# Design review: a helical minibinder for an OmpR family response regulator

Target, a DNA-binding OmpR family response regulator from Alphaproteobacteria: MPNIHLILVEDHADLRDSLMECLAQSGYDAVAAGSALEFYKLLASHRCDVAILDLGLPDEDGMSIVRYLRQEKPDTRIILCTARGTTADRIAGLRTGADLYLAKPVEYAELEAAIQSLSRRIGNAGENRSSRPDDDWVFHRQNLRLIAPNGLWAPLTTQECRFVGSFVAAGGSPVARTVLLDALGYADDESGHRSLNAVLVRLRTKVAHATDFALPVQAVRGQGYLAHQLRGA

Starting binder, 77 residues: SRGMFLRRANVVFIKQIEPGVDPEERMADLDMLTDEEVDQLMEYVDRAQASKSPEEKKRIRREFKEFLEKLVEEANQ

The two are predicted to dock like this:
């Protein structure tokens, strides 16, 4: 595995020093900043595969840093650490584009697990990657594959291909549950609806594990399901 | 790139001196400067961060602002 380069951004010196000692003992190439200003200076001279950011920095909102990184360093993975633990704060962090959220106080074991999880994604991207537009999911029917925007892909069963294909055929319009039931071969009754739900849960899990991206399918009340940025090849 | 990250660091420093300034306007100013000029500005930033004297920090910040204004004025000619 390639050596992982980290920048830790934490304004409390004792916590910063403690975490840095642990990161060094684990073999990471880590440097630390106590402020957003120091973080940007480090980015000028230090590789950053994973940024570990405190939202409560003294000089800049940590969300502004996340937005900047998504724009200027989209390959950098982002772990947010914050004392702000409300559900709204966590949703806001994820909407801004962070990869993971950790509530303070952060135990090193949690942090290392998060780094390892994101590092596996970094190491695996090149093995399964294919060429395609950055924003789109691509359904390859003949190969039974669903390819995420990062080029990683999940294998599909024949049944899952009929499910995904229904969204490609709909061309960006919602697909009714009855259409999906028919594509899967299920009756429009209580048992068929439970089976549809089970297929969707299993497919979401498989896609997340294989690609690190969530399946781009969401429920639309009263209309069924809608796929985002999905095309056929 | 190195130069764009240092320009961003300068914007954060400017915001400390001039609260309420539009960061996008300051990025535009810094984009007109050469990487060498940005490095010169960073020398002021580094000195201000290292200073423990509030009076010296004020002086360094004033010198930074004056130098930045001069560089931007020259770039507009």
């Amino acid at each position: 595995m390639p050596n992982i380069h980290l920048i830790l951004v934490e304004d409390h010196a004792d916590l910063r020093d403690s975490l840095m000692e642990c990161l060094a003992q684990s073999g990471y190439d880590a440097v630390a900043a106590g402020s957003a200003l120091e973080f940007y200076k480090l980015l000028a001279s230090h590789r950053c595969d994973v940024a570990i950011l405190d939202l409560g920095l003294p000089d800049e909102d940590g969300m502004s840093i996340v937005r900047y990184l998504r724009q200027e360093k989209p390959d950098t993975r982002i772990i947010l650490c914050t004392a702000r633990g409300t559900t709204a704060d966590r949703i806001a962090g994820l909407r801004t584009g962070a990869d993971l959220y950790l509530a303070k106080p952060v135990e090193y074991a949690e942090l290392e697990a998060a780094i390892q999880s994101l590092s596996r994604r970094i190491g695996n991207a090149g093995e399964n990657r294919s060429s395609r537009p950055d924003d789109d999911w691509v359904f390859h029917r003949q190969n039974l594959r669903l390819i995420a925007p990062n080029g990683l892909w999940a294998p599909l069963t024949t049944q899952e291909c009929r499910f995904v294909g229904s969204f490609v055929a709909a061309g960006g319009s919602p697909v009714a549950r009855t259409v999906l039931l028919d594509a899967l071969g299920y009756a429009d009754d209580e048992s068929g609806h439970r089976s549809l739900n089970a297929v969707l849960v299993r497919l979401r899990t498989k896609v997340a594990h294989a690609t690190d991206f969530a399946l781009p399918v969401q429920a639309v009340r009263g209309q069924g399901y809608l796929a985002h940025q999905l095309r056929g090849a | 790139s190195r130069g764009m990250f240092l320009r961003r660091a300068n914007v954060v420093f400017i915001k400390q001196i001039e609260p309420g300034v539009d960061p996008e306007e300051r990025m535009a100013d810094l984009d007109m400067l050469t990487d060498e000029e940005v490095d010169q500005l960073m020398e002021y930033v580094d000195r201000a961060q290292a200073s423990k004297s509030p009076e010296e920090k004020k002086r360094i910040r004033r010198e930074f602002k004056e130098f930045l204004e001069k560089l931007v004025e020259e770039a507009n000619q």

The site comprised two helical stretches of the target, A36–A44 and Y68–E72, and loop residues D59, E60 and K73. Binder helix 1 supplied most contacts, while helix 3 met target L37 and K41.

All structures and binding outcomes here were computed, not measured. Each step mutated the baseline, the best design so far. Mutations always refer to the binder.

## 1. M4P, E25L, D31E

Predicted binding fell sharply after these mutations. Binder M4, in helix 1, had grazed target Y68, while E25 and D31, in helix 2, had no stable target contacts. The variant had no reliable pose. Proline disrupts helices and was a plausible cause, but this step could not separate the three.

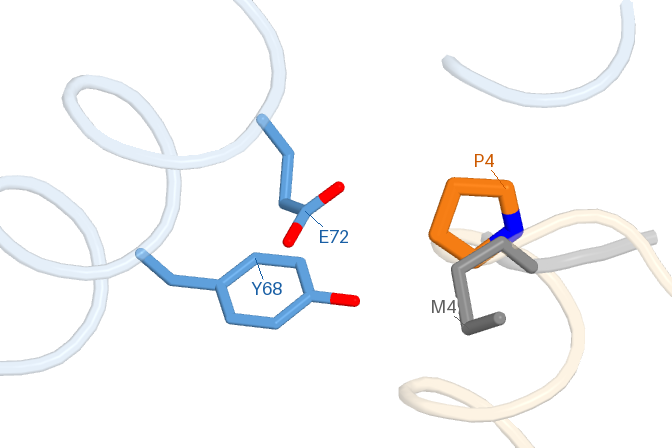
M4P near target Y68 and E72, with the old side chain gray, the new one orange and target residues blue. These views use one predicted model apiece and draw its polar contacts as dashes; the text follows the consensus of the predictions, so the two can differ.

## 2. M4P

M4P alone brought a large predicted loss, again without a reliable pose. Since methionine had only brushed target Y68, the damage probably came through the backbone: proline lacks the amide hydrogen that helical bonding needs, and it sat beside the binder's well-packed F5.

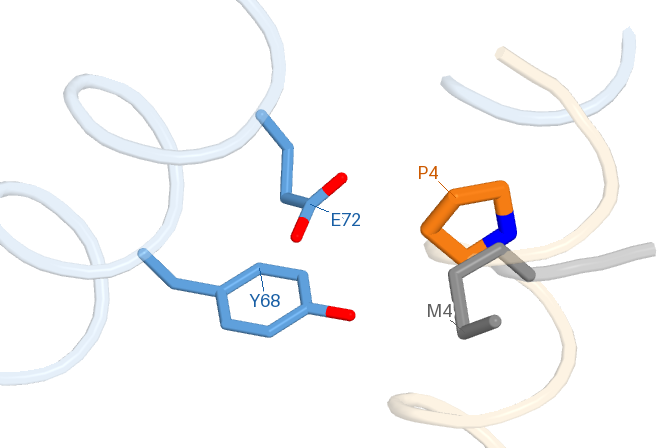
M4P beside target Y68 and E72.

## 3. A9I, V12R, D46Y

In silico, this variant's affinity dropped far below the baseline's, and its placement was uncertain. Binder A9 had lain lightly against target L37, Y40 and K41, V12 had packed against L37, Y40 and D59, and D46 had formed a salt bridge with K41. Crowding, charge on a partly hydrophobic patch and the loss of an ion pair could each have contributed.

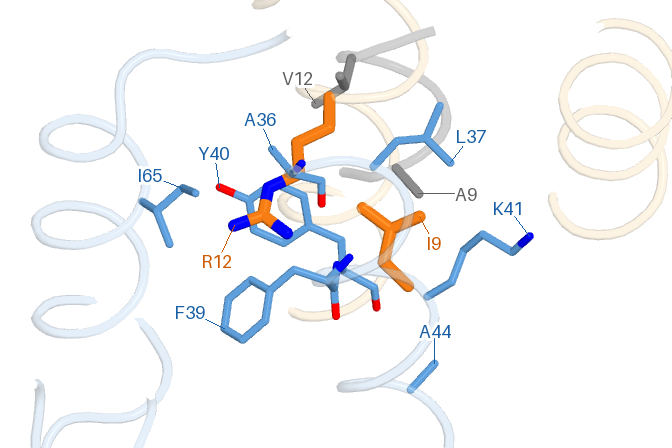
V12R and A9I overlaid on the baseline pose, near target L37, Y40 and K41.

## 4. F5L

Against the baseline, F5L lost heavily on predicted binding. Binder F5 had nestled among target L43, A44, Y68 and K73, but leucine yielded no dependable complex. Hydrophobicity alone apparently did not suffice; this pocket seemed to need the broad face of an aromatic ring.

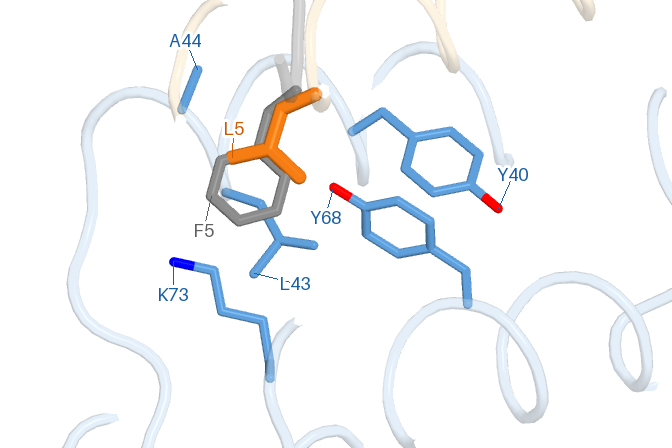
F5L among target Y40, L43, A44, Y68 and K73.

## 5. D29E, D31E, Q49E

These mutations were expected to compromise binding severely. Binder D29 and D31 had no persistent target partners, whereas Q49, in helix 3, had hydrogen-bonded to target K41. Glutamate could in principle pair with that lysine, so the contacts did not explain the result, and no trustworthy pose emerged.

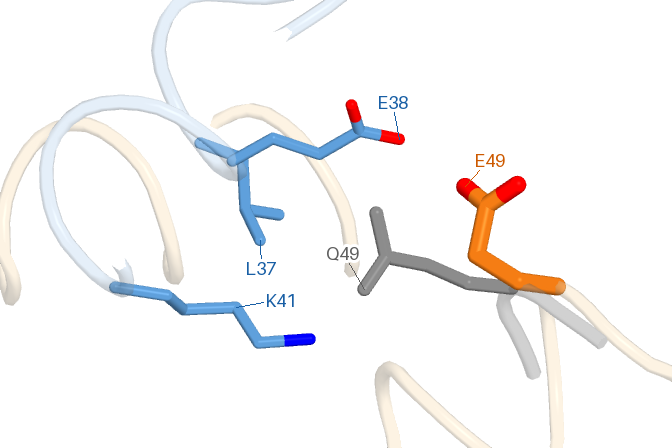
Q49E overlaid on the baseline pose, near target L37, E38 and K41.

## 6. F5W, A9G, V12I

Modelled binding after this trio was greatly reduced, with no convincing pose. The mutations enlarged the ring facing target L43 and Y68, removed the methyl group near Y40, and added bulk against L37. Glycine might have loosened helix 1, but no single mutation could be blamed.

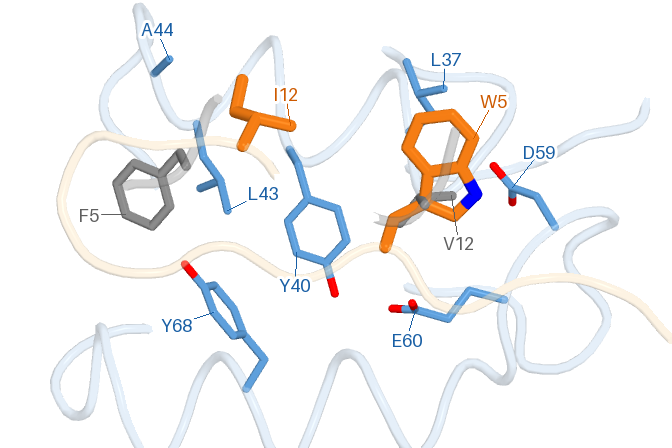
F5W and V12I overlaid on the baseline pose, near target L37, Y40, L43 and Y68.

## 7. L6M, R8A, A9V

The predicted consequence for complex formation was a large loss. Binder L6 had rested on target A44, while R8 had packed against Y40 and Y68 and formed a salt bridge with E60. Alanine could do neither of arginine's jobs, and β-branched valine suits helices poorly. Both explanations remained conjecture without a reliable pose.

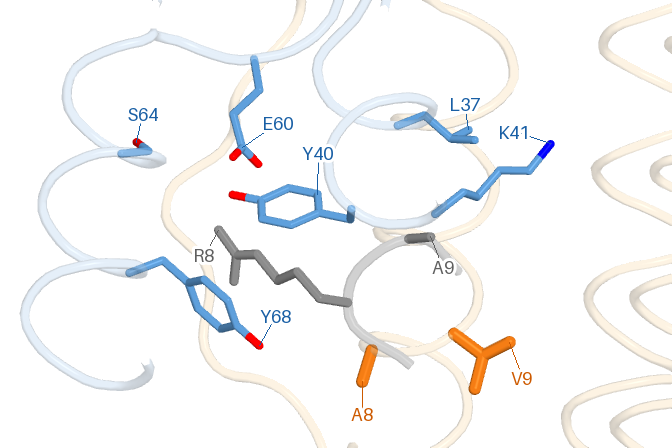
R8A and A9V overlaid on the baseline pose, near target Y40, E60 and Y68.

## 8. N10L

Computed affinity improved over the baseline with N10L, which was carried forward. Neither side chain at this helix 1 position made lasting target contact. Nearby, however, binder R8 gained a hydrogen bond to target Y40, and A9 packed against the same tyrosine. Leucine favors helices more than asparagine does, so it may have steadied the binding face indirectly.

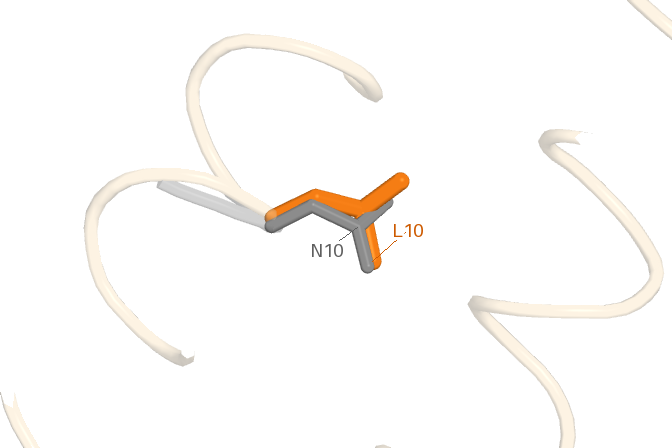
N10L, with no target residue close enough to draw.

## 9. A9L

A9L lost to the new baseline on predicted binding. Alanine had packed against target Y40 alone, whereas leucine also reached L37 and K41. However, helix 3 residues M42 and V45 lost their packing against K41 and L37 respectively, and binder V12 shifted from target D59 to E60. The larger side chain seemed to gain contacts at its neighbors' expense.

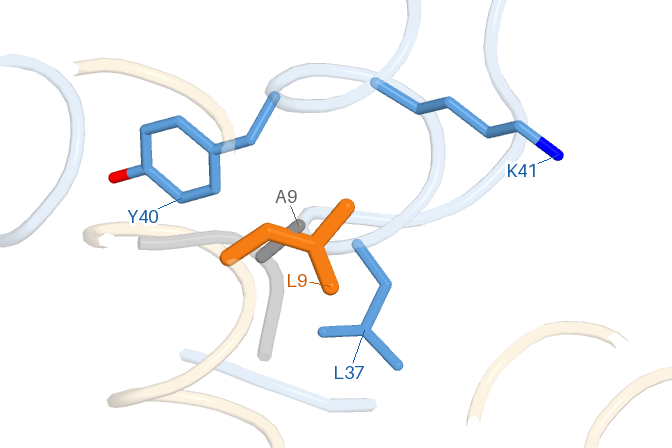
A9L against target L37, Y40 and K41.

## 10. R2I, F5N, Q49I

Binding would be much weaker with these mutations, by prediction. Binder I2 kept the contact with target A44 and added D212 and F213. N5 hydrogen-bonded to Y68 and the L43 backbone but no longer packed against Y68 or K73. I49 could not hydrogen-bond to K41, and binder A9 and F13 lost their packing against Y40 and L37. The new contacts apparently could not compensate, although the mutations' individual shares were unresolved.

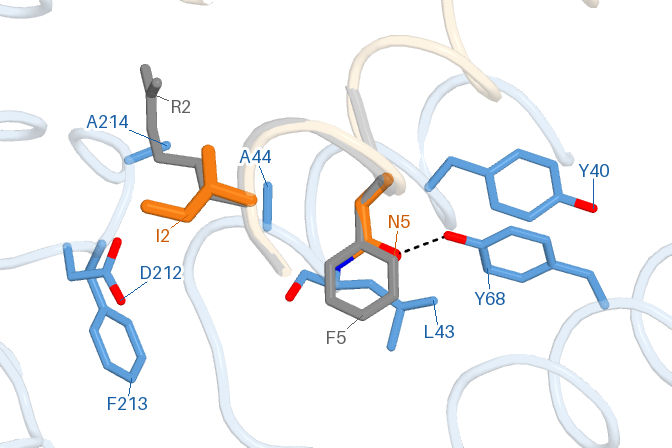
F5N and R2I near target L43, A44, Y68, D212 and F213, with the old binder overlaid on the new pose.

## 11. F5W, V12L, D31E

Predicted binding improved after these mutations, and all three joined N10L in the baseline. Binder W5 kept phenylalanine's partners and added target Y40, L69 and E72. L12 kept valine's and added A36 and E60, while E31 made no stable contact. Binder R8 lost its hydrogen bond to Y40 and switched its salt bridge from E60 to E72, and A9 moved from Y40 to L37.

Broader packing plausibly explained the gain, but no mutation was isolated. F5W had also appeared in step 6, so its value could depend on the surrounding residues.

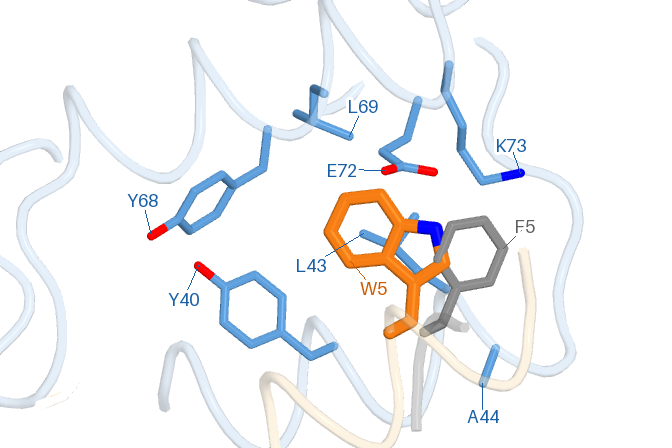
F5W among target Y40, L43, A44, Y68, L69, E72 and K73.

## 12. A28S

A28S made essentially no predicted difference and was not kept. In helix 2, alanine had no stable target contact, and serine only skimmed target L200 and R204, outside the main site. Binder A9 lost its packing against L37 at no evident net cost.

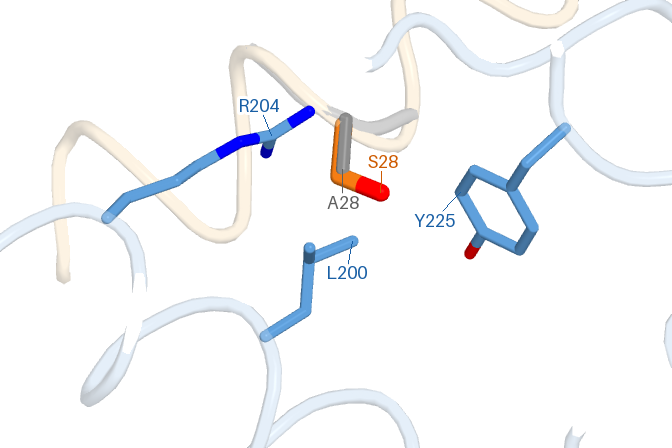
A28S near target L200, R204 and Y225, with the old binder overlaid on the new pose.

## 13. W5L, R8V, F13D

This variant's modelled affinity declined steeply, and no credible pose remained. The mutations removed binder W5's ring from its pocket, eliminated R8's salt bridge with target E72, and replaced F13, which had covered L37, with a charge. Leucine at position 5 had already been costly in step 4, though all three could have mattered.

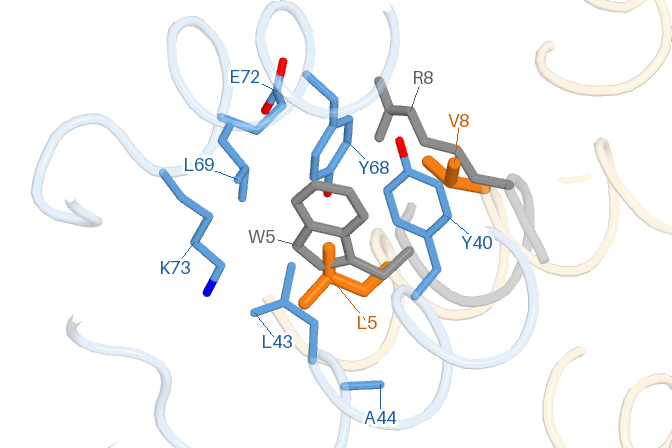
W5L and R8V near target Y40, L43, Y68 and E72.

## 14. W5R, L12E, V45I

Against the baseline, this combination lost by a wide predicted margin and could not be placed reliably. Charged residues replaced the binder's two most broadly packed side chains. R5 would have faced target L43, L69 and K73, and E12 risked repulsion from D59 and E60. V45 had only grazed L37, making its mutation a less likely cause.

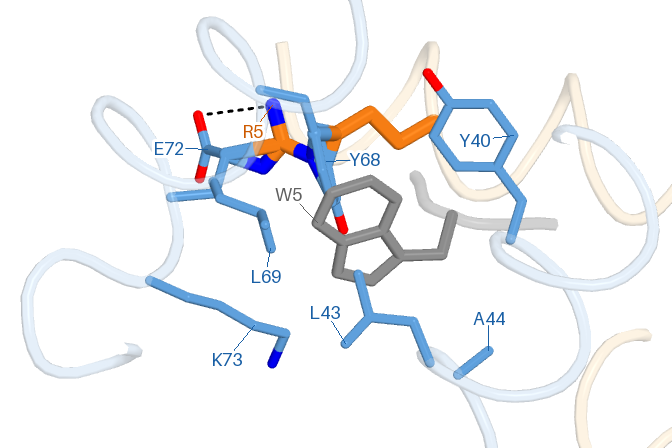
W5R among target L43, Y68, L69, E72 and K73.

## 15. A9L

On this baseline, A9L was expected to impair binding severely. Leucine again reached target L37, Y40 and K41, where alanine had packed only against L37. Binder F13 lost L37, and both M42 and Q49 lost K41. As in step 9, extra bulk appeared to displace helix 3 contacts.

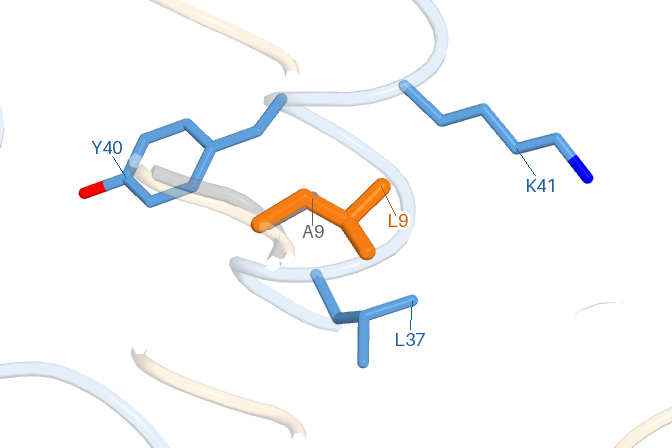
A9L near target L37, Y40 and K41, with the old binder overlaid on the new pose.

## What the target wants from a binder

The best design came from step 11 and carried F5W, N10L, V12L and D31E. Its predicted binding far exceeded the starting design's, and its interface was modelled with confidence.

Final binder: SRGMWLRRALVLFIKQIEPGVDPEERMADLEMLTDEEVDQLMEYVDRAQASKSPEEKKRIRREFKEFLEKLVEEANQ

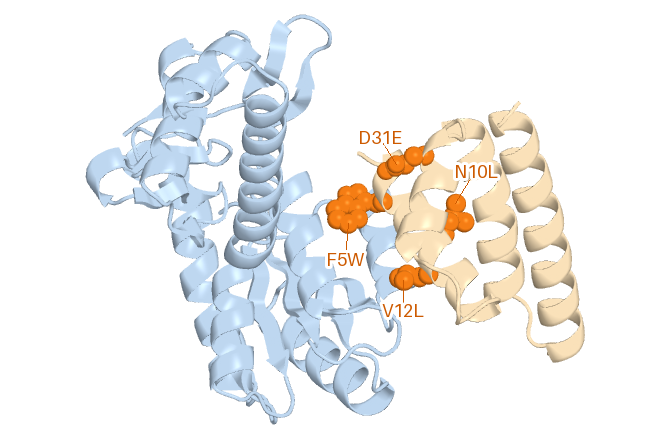
The final complex, with the target pale blue, the binder pale orange and the mutated side chains as orange spheres.

The predictions favored a large aromatic at binder position 5, in the pocket around target L43, Y68 and L69, and leucine at 12, across L37 and Y40. They favored small alanine at 9 and helix-friendly leucine at 10, despite the latter's lack of target contact.

The best design also retained binder R2 and L6 against target A44, R8 paired with E72, and F13 on L37. From helix 3, M42, D46 and Q49 met target K41 through packing, a salt bridge and a hydrogen bond. These positions were never tested singly.

The clearest predicted liabilities were proline at 4, loss of the ring at 5 and leucine's bulk at 9. Charges at 5, 12 or 13 also looked unfavorable, though they were tried only alongside other mutations.